A lone tyrosine gives this binding site its character. It sits on a helix beside a proline, in a patch where greasy side chains lie close to charged ones. The target is a CoA-binding domain-containing protein, and the stretch studied here, which may be one domain of it, reads: MDDIRDISDDEARVAELVRSARRIAVLGIKTEAQSDQPAFYVASYLQGAGVEVIPVPVYYPDVKTILGQQVYRRVADVPGPIDIVDVFRRGQDVAGHLDDLLAARPRAVWLQSGIRNDQVAERLVEAGILVVQDRCLMVEHRRHAGRG

That tyrosine is Tyr41, and its neighbor is Pro38. Around them, the target offers a second helix carrying Met138, Val139, Arg142 and Arg143, and loops that bring in Asp36, Phe88, Arg89, Arg90, Ser113, Gly114 and Asp134. A binder therefore meets an oily surface with arginines at its margins and a few acidic and polar spots.

The binder is a small helical protein, and its starting sequence is: SYNRKLSKALLKAIQALERRDYKAALKYIKKAMREAKKIGNYRAEREAFENLYKEFKSGKTPSEEVRQKAIDAAMTLWVRVSFE

In silico complex, binder last:
């Protein structure tokens, strides 16, 4: 049997994931017009820290770029490997993205602070995907992956 | 529902903490916590902010550890309340 892949309470594995992540898709990212909201601010922080941020907004159908990066409408459409899908969707809305996340096959799916959906997490874990729930990626990145 | 006053106060607190403006940070933290206690008990975040206040009130510059824990608390709370 494989290891436990919901690593939400495993500080060492969370730290390793954050330190190694280079390409992060931000599902539910907002635009520069909402720059004072976490779903934009965290993406901007990650980019400024050297992460390749891939914007995957749910809304804003006419927006083609965010943070100077090409927008994708589905995570499965993102070319190349994804280390973390950083999810800014209410827990009740995460299930609507499950098929997309399974098709994308990221290394990990990260549900931000206040977002938990154990049923979706179980499905992702069964597919071999690491899951972090209810943690702030910006806090963990500042702690573990900043130039320190 | 989304509490814009709370969200804005938390962002301003984060920004003040980043520039080490503790007087401003504590002002915005106070505003944020007045709003936050209407919706939840955020004990860990409250404790981090109380430690910041205690160090500042003592007349000393808060330690970098206390500053970082206050930033972490403000960021965590900020993301959490953006979905309420």
């Amino acid at each position: 049997m494989d290891d436990i892949r919901d690593i939400s309470d495993d500080e060492a594995r969370v730290a390793e994931l954050v330190r190694s992540a280079r390409r992060i898709a931000v599902l539910g990212i907002k635009t520069e017009a909402q720059s004072d909201q976490p779903a934009f601010y965290v993406a901007s922080y990650l980019q400024g820290a050297g992460v390749e941020v891939i914007p995957v907004p749910v809304y804003y159908p006419d927006v083609k770029t965010i943070l100077g990066q090409q927008v994708y409408r589905r995570v499965a459409d993102v070319p190349g490997p994804i280390d973390i899908v950083d999810v800014f969707r209410r827990g009740q809305d995460v299930a609507g993205h499950l098929d997309d996340l399974l098709a994308a096959r990221p290394r990990a799916v990260w549900l931000q602070s206040g977002i938990r959906n154990d049923q979706v997490a179980e499905r992702l874990v069964e597919a071999g995907i690491l899951v972090v729930q209810d943690r702030c990626l910006m806090v963990e990145h500042r702690r573990h992956a900043g130039r320190g | 529902s989304y509490n814009r006053k709370l969200s804005k106060a938390l962002l301003k607190a984060i920004q003040a903490l980043e520039r080490r403006d503790y007087k401003a940070a504590l002002k915005y933290i106070k505003k944020a916590m007045r709003e936050a206690k209407k919706i939840g008990n955020y004990r860990a975040e409250r404790e981090a902010f109380e430690n910041l206040y205690k160090e500042f009130k003592s007349g000393k510059t808060p330690s970098e550890e206390v500053r970082q824990k206050a930033i972490d608390a403000a960021m965590t709370l900020w993301v959490r309340v953006s979905f309420e």

Most of its contacts come from helix 4. Trp78 covers Asp36, Pro38 and Tyr41 of the target; Met75 rests on Met138, Val139 and Arg142; Val79 and Phe83 continue the greasy face. Charged pairs frame it: binder Arg80 with target Asp134, Asp72 with Arg143, and, from helix 1, Glu18 with Arg142. Structures and effects alike are worked out by computer, and nothing here has been measured at the bench.

Each design below is compared with the template, meaning the best version so far.

## Arg80Pro

For the Arg80Pro variant, the interface with the target is predicted to bind far worse. The template stays as it is.

Residue 80 lies on helix 4. In the template, its arginine lies against Ser113 and Gly114 of the target and forms a salt bridge with Asp134. Proline keeps only a light touch on the serine and glycine, and the salt bridge is gone. Nearby, binder Met75 loses Arg142 and Val79 loses Gln112. The likely reason is that proline has no charge to offer Asp134, and it is also a poor fit within a helix, which may explain why its neighbors shift.

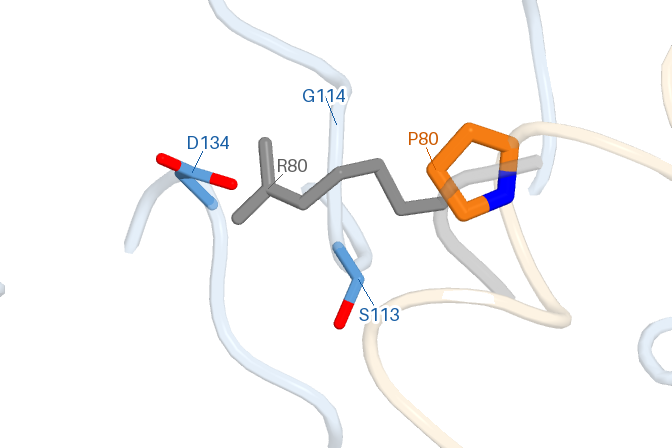
Arg80Pro in close-up, with the old side chain in gray, the new one in orange and target residues Ser113, Gly114 and Asp134 in blue. Only one of the repeated predictions is pictured each time, with dashes for its possible hydrogen bonds; a bond that most other predictions lack is treated as absent in the text.

## Tyr2Asp and Ile71Met

Engagement of the target by the Tyr2Asp, Ile71Met variant persists essentially unchanged, according to the prediction. The template is kept.

Residue 2 is in the loop before helix 1, where the tyrosine only grazes target Gln37; the aspartate reaches nothing steadily. Residue 71, on helix 4, brushes Arg142 both as isoleucine and as methionine. Binder Trp78 also gives up its contact with Asp36. Both swapped positions are marginal in this template, which probably accounts for the small effect, though two swaps made together could also offset each other.

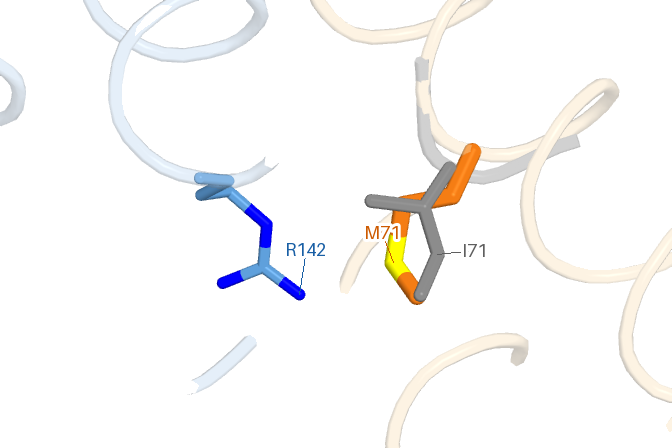
Ile71Met beside target residue Arg142.

## Ile14Thr and Glu18Ala

The pair Ile14Thr and Glu18Ala is likely a setback, so the template does not change.

Both residues are on helix 1. Position 14 has no steady contact with the target before or after the swap. Position 18 is different: its glutamate forms a salt bridge with target Arg142, and alanine, small and uncharged, makes no steady contact at all. Losing that charge pairing is the plainest explanation for the predicted weakening, but the threonine is changed at the same time, so its share remains open.

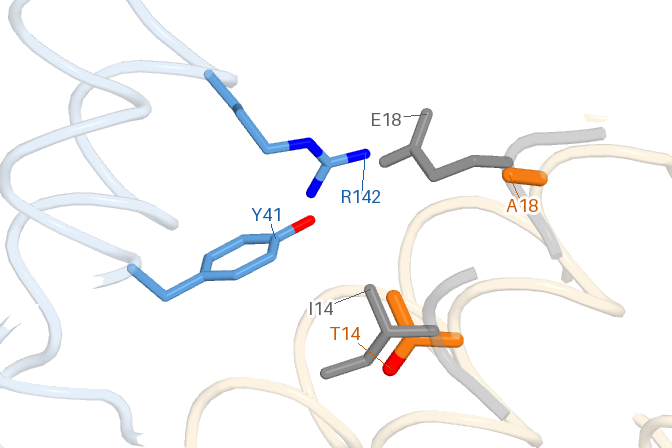
Glu18Ala and Ile14Thr, with target residues Tyr41 and Arg142.

## Thr76Asp

The Thr76Asp variant is predicted to show stronger binding than the template. It is carried forward and becomes the new template.

Residue 76 sits on the target-facing side of helix 4. The threonine makes only glancing contacts with Ser113, Cys136 and Val139 of the target. The aspartate trades these for a hydrogen bond to Ser113. One defined polar contact probably serves better here than several faint ones, and since this is the only swap, the predicted gain belongs to it.

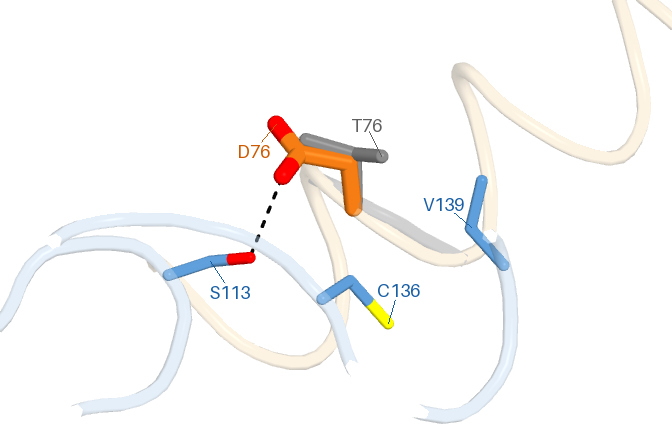
Thr76Asp, with target residues Ser113, Cys136 and Val139.

## Leu11Tyr and Val79Tyr

With Leu11Tyr and Val79Tyr, the binder may well bind the target far less avidly. The template, now carrying Asp76, stays.

On helix 1, residue 11 touches Asp36 and Tyr41 of the target as leucine, and does the same as tyrosine. The larger change is at residue 79 on helix 4. Valine there nestles against Pro38, Gln112 and Ser113. Tyrosine leaves the proline and spreads across Val42, Phe88 and Cys136 while keeping the other two. Binder Met75 meanwhile loses Arg142. More contacts thus accompany a much poorer prediction. A tyrosine is far bulkier than a valine, and that bulk may disturb the surrounding fit, but the two swaps are not separated.

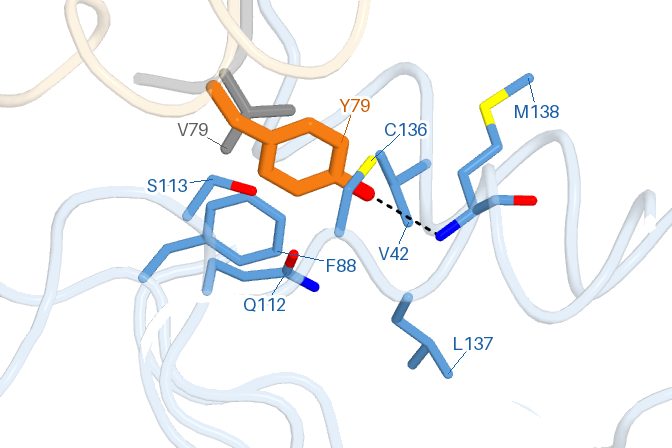
Val79Tyr among target residues Val42, Phe88, Gln112, Ser113, Cys136, Leu137 and Met138.

## Met75Ile

For the Met75Ile variant, the interface with the target is predicted to bind better. This design becomes the template.

Residue 75 is near the middle of helix 4's binding face. Methionine touches Met138, Val139 and Arg142 of the target. Isoleucine keeps the first two and releases the arginine, which is then taken up by its neighbors: binder Ile71 now rests against Arg142, and Asp72 forms a salt bridge with it. Binder Arg80 loses its contact with Gly114. A shorter side chain at 75 may leave Arg142 free to meet an acid, a more natural partner for it than methionine.

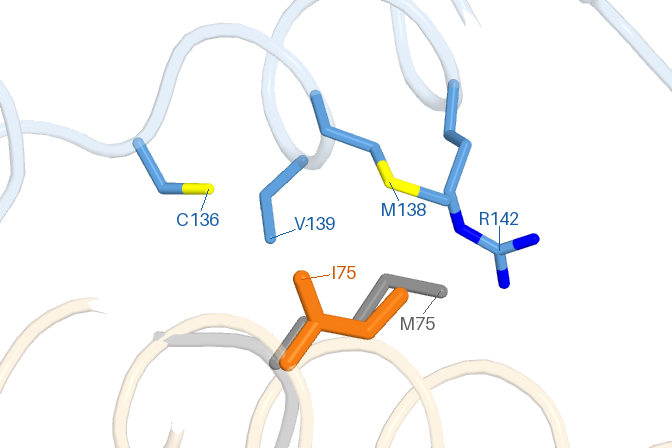
Met75Ile, with target residues Cys136, Met138, Val139 and Arg142.

## Ile75Leu

Engagement of the target by the Ile75Leu variant persists at about the same level in the prediction. The isoleucine remains in the template.

Leucine has the same size and greasiness as isoleucine, only branched differently. It still covers Met138 and Val139 of the target and also regains Arg142, while binder Val79 lets go of Pro38. The similarity of the two side chains probably explains the similar outcome: at this position, either compact aliphatic residue seems to serve.

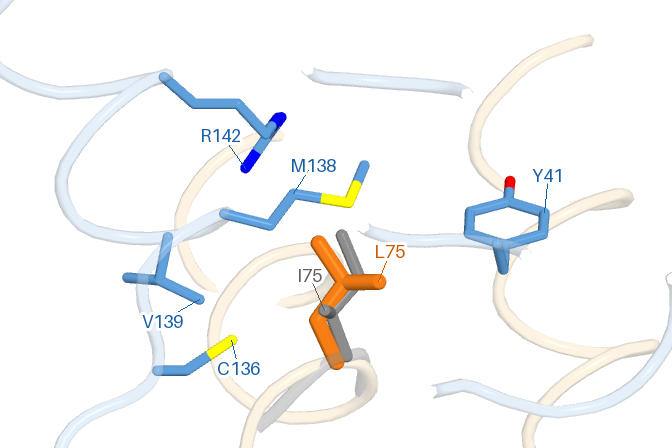
Ile75Leu, with target residues Tyr41, Cys136, Met138, Val139 and Arg142.

## Glu84Asp

Glu84Asp is likely a wash, and the template is unchanged.

Residue 84 is the last in the binder, in the loop after helix 4. Its glutamate just reaches target Arg90. The aspartate instead forms a salt bridge with target Lys30. The negative charge is kept and merely finds another positive partner, which may be why little changes overall. A new salt bridge at the rim of an interface does not guarantee a predicted gain.

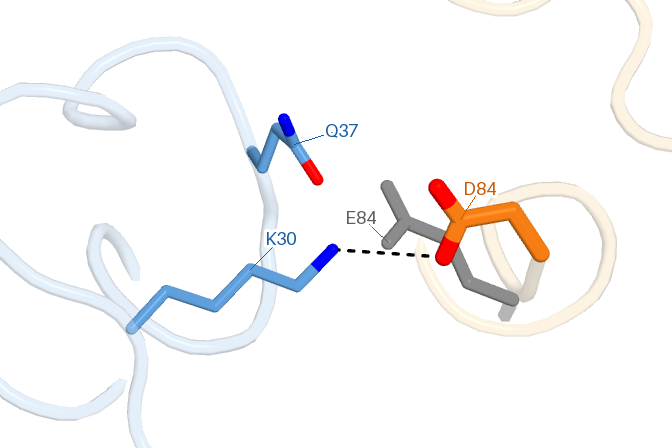
Glu84Asp, with target residues Lys30 and Gln37.

## Leu11Asn and Trp78Met

The Leu11Asn, Trp78Met variant is expected to show weaker binding than the template, which therefore stays.

Leucine 11 on helix 1 rests on target Asp36; asparagine, polar and smaller, hardly reaches it. Tryptophan 78 on helix 4 covers Asp36, Gln37, Pro38 and Tyr41, whereas methionine holds only the proline. Binder Phe83 gains Arg89, but Asp72 loses its salt bridge with Arg143. The shared loss of greasy surface around Tyr41 and its neighbors is the probable cause, though the design cannot say which swap costs more.

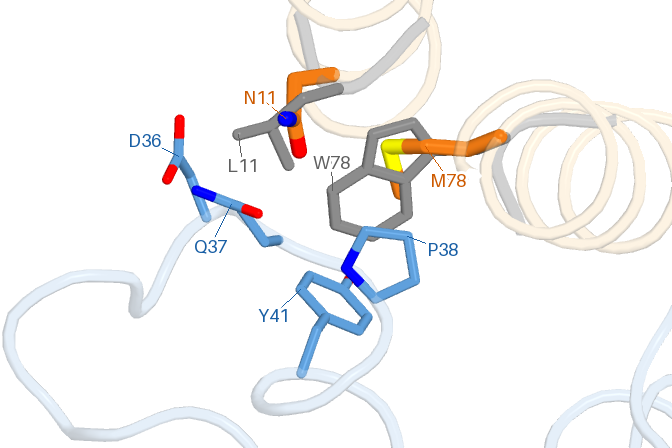
Trp78Met and Leu11Asn, with target residues Asp36, Gln37, Pro38 and Tyr41.

## Phe49Glu and Trp78Phe

With Phe49Glu and Trp78Phe, the binder may well bind the target more avidly. Both swaps are carried into the new template.

Residue 49, on helix 3, has no steady contact with the target as phenylalanine or as glutamate. At residue 78, phenylalanine is smaller than tryptophan but still aromatic: it gives up Asp36 and keeps Gln37, Pro38 and Tyr41. Binder Phe83 also picks up Arg89. These modest rearrangements do not clearly explain the improvement, and because the swaps arrive together, neither can claim it. What the design does show is that phenylalanine at 78 is compatible with a strong prediction.

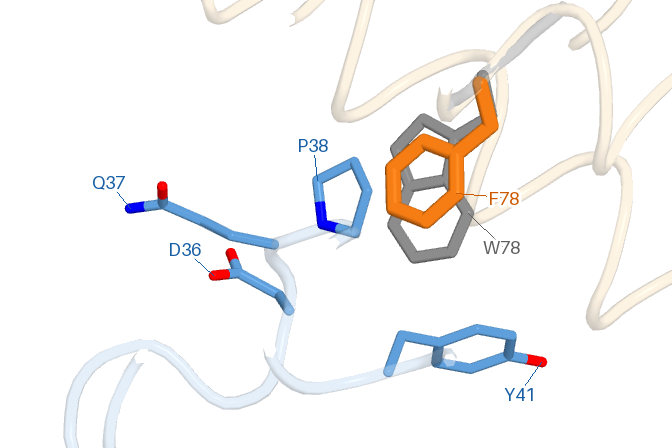
Trp78Phe, with target residues Asp36, Gln37, Pro38 and Tyr41.

## Glu18Arg

For the Glu18Arg variant, the interface with the target is predicted to bind worse. The template keeps its glutamate.

By this stage, Glu18 on helix 1 no longer holds the salt bridge with Arg142 and only skims Tyr41 of the target. Arginine makes a hydrogen bond to that tyrosine, yet the prediction falls. A likely reason is charge: the swap replaces an acid with a base in a region where the target already presents Arg142. The new hydrogen bond does not appear to make up for that.

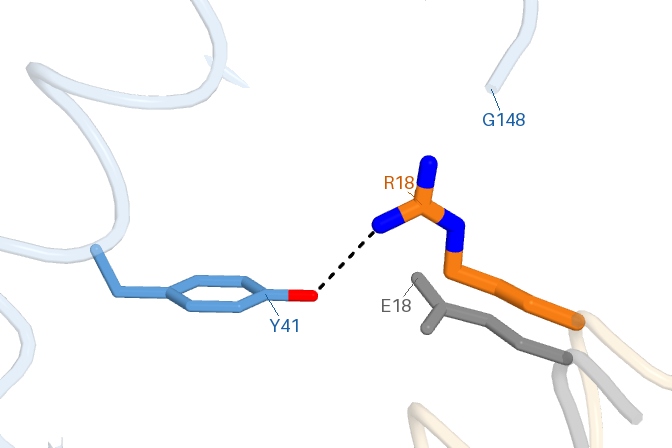
Glu18Arg, with target residues Tyr41 and Gly148.

## Asp76Glu and Glu84Val

Engagement of the target by the Asp76Glu, Glu84Val variant is predicted to wane, and the template stands.

Glutamate at 76 on helix 4 retains the hydrogen bond to target Ser113, despite its longer side chain. At the chain's end, Glu84 lightly touches Gly114, and valine loses even that. Binder Val79 gains Cys136, while Ser82 loses Pro38. Valine also removes a negative charge near the target's basic residues, a plausible cost, but the longer acid at 76 may contribute as well.

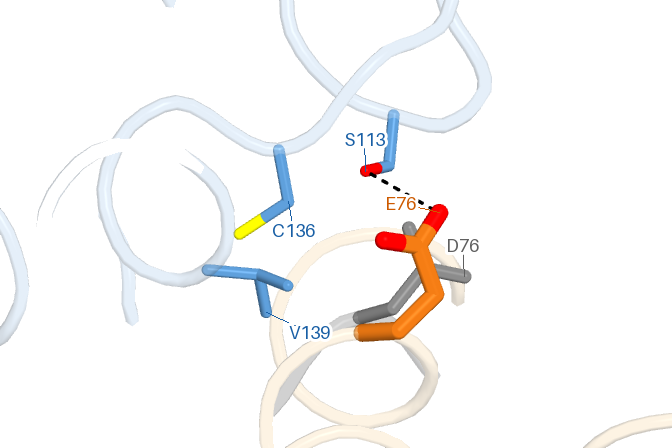
Asp76Glu, with target residues Ser113, Cys136 and Val139.

## Ser82Ile and Glu84Asn

The pair Ser82Ile and Glu84Asn is likely a wash. The template is retained.

Serine 82, near the end of helix 4, touches target Pro38; the larger, greasier isoleucine adds Phe88. Asparagine at 84 settles more firmly on Gly114 than glutamate does, and binder Arg80 gains the same glycine. Against this, Val79 loses Pro38. Contacts are won and lost, which fits a flat result, but any separate effects of the two swaps remain hidden.

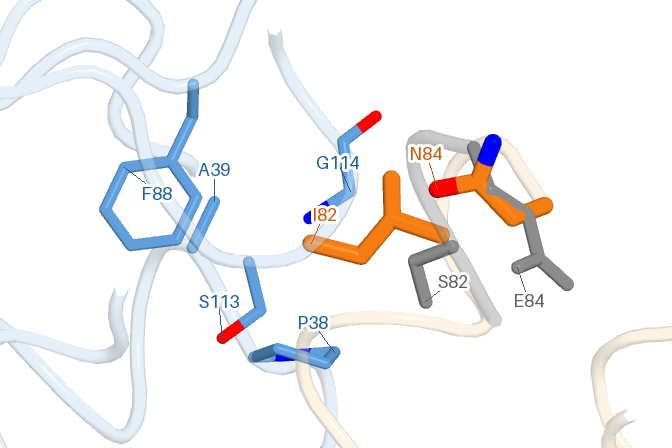
Ser82Ile and Glu84Asn, with target residues Pro38, Ala39, Phe88, Ser113 and Gly114.

## Ile71Tyr

The Ile71Tyr variant is predicted to show weaker binding than the template, which keeps its isoleucine.

In this template, Ile71 on helix 4 lies against target Arg142. Tyrosine holds the arginine and adds Met138, and binder Ile75 gains Tyr41. The contacts alone would suggest a gain, so they do not explain the decline. Tyrosine's greater bulk may carry a cost that the contacts do not reveal.

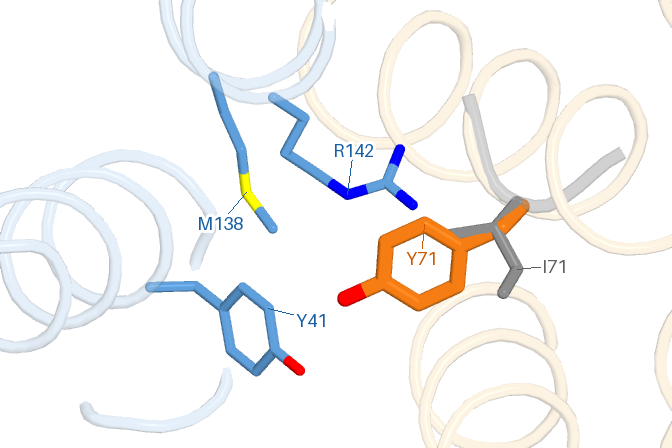
Ile71Tyr, with target residues Tyr41, Met138 and Arg142.

## Ser7Leu and Phe83Tyr

With Ser7Leu and Phe83Tyr, the binder may well bind the target just as before. The template does not change.

Residue 7, on helix 1, skims Pro38 as serine, and leucine adds only a faint touch on Gln37. At residue 83, at the end of helix 4, tyrosine covers the same target residues as phenylalanine: Phe88, Arg89 and Ile115. The two aromatic rings are alike in size, which probably explains why the added hydroxyl matters little.

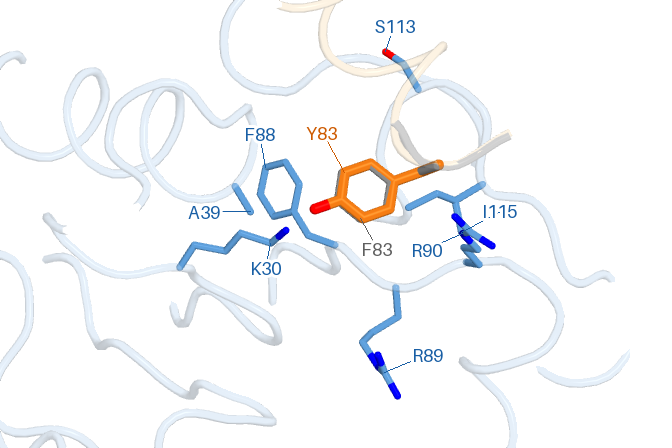
Phe83Tyr, with target residues Lys30, Ala39, Phe88, Arg89, Arg90, Ser113 and Ile115.

## Glu84Lys

For the Glu84Lys variant, the interface with the target is predicted to bind worse. Glutamate stays in the template.

The glutamate's light touch on target Gly114 disappears with lysine, which finds no steady contact. That touch is small, so charge is the likelier reason: lysine brings a positive group to an edge where the target already has Lys30, Arg89 and Arg90. Here the swap stands alone, so the predicted loss can be assigned to it.

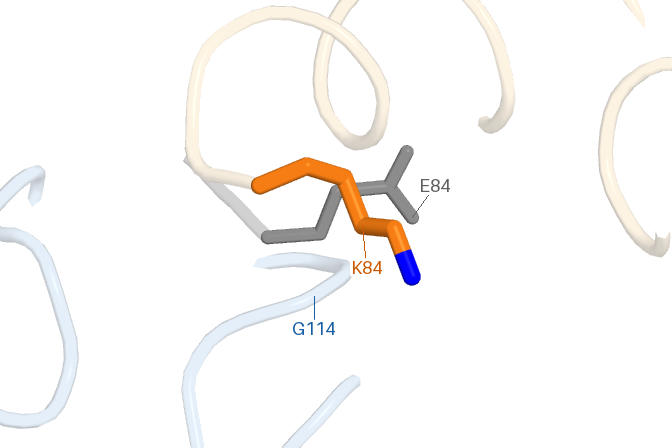
Glu84Lys beside target residue Gly114.

## Ile14Val and Phe83Met

Engagement of the target by the Ile14Val, Phe83Met variant persists about as before, on the computed evidence. The template is kept.

Valine at 14 on helix 1 grazes target Tyr41 just as isoleucine does. Methionine at 83 keeps Phe88 and Ile115 but loses Arg89. Methionine is still greasy and fairly large, which may be enough for this spot.

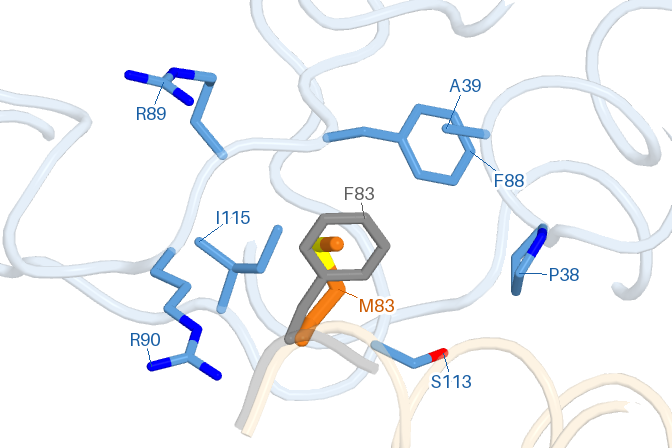
Phe83Met, with target residues Pro38, Ala39, Phe88, Arg89, Arg90, Ser113 and Ile115.

## The final design

The best design is the template that emerges from Phe49Glu and Trp78Phe, which also carries Thr76Asp and Met75Ile. It is predicted to bind far better than the starting design, and its modelled interface is a confident one. Its sequence is: SYNRKLSKALLKAIQALERRDYKAALKYIKKAMREAKKIGNYRAEREAEENLYKEFKSGKTPSEEVRQKAIDAAIDLFVRVSFE

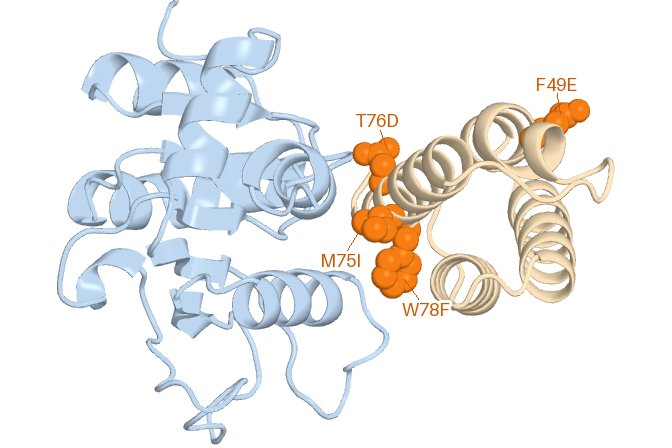
The whole final complex, with the target in pale blue, the binder in pale orange and the side chains that differ from the start as orange spheres.

## What this target wants from a binder

The predictions favor a greasy helix 4 with charges placed at its edges. At the center, position 75 wants a compact aliphatic side chain against Met138 and Val139; isoleucine and leucine do about equally well. Position 78 should cover Pro38 and Tyr41, and phenylalanine does so in the best design, while methionine appears in a weaker-ranked one alongside a change at 11. Valine suits position 79, and a tyrosine there is suspect. Position 83 accepts phenylalanine, tyrosine or methionine.

Polar partners need matching. Arg80 answers Asp134, Asp76 reaches Ser113, and Asp72 pairs with Arg142 and Arg143, though no swap tests position 72. Acids are also the safer choice at 18 and 84, where the target's basic residues are near; adding a positive charge at either is predicted to hurt.

What to avoid is proline at 80, tyrosine at 71, and the assumption that more contacts mean a better binder. Several designs gain contacts and are still predicted to bind no better, or worse.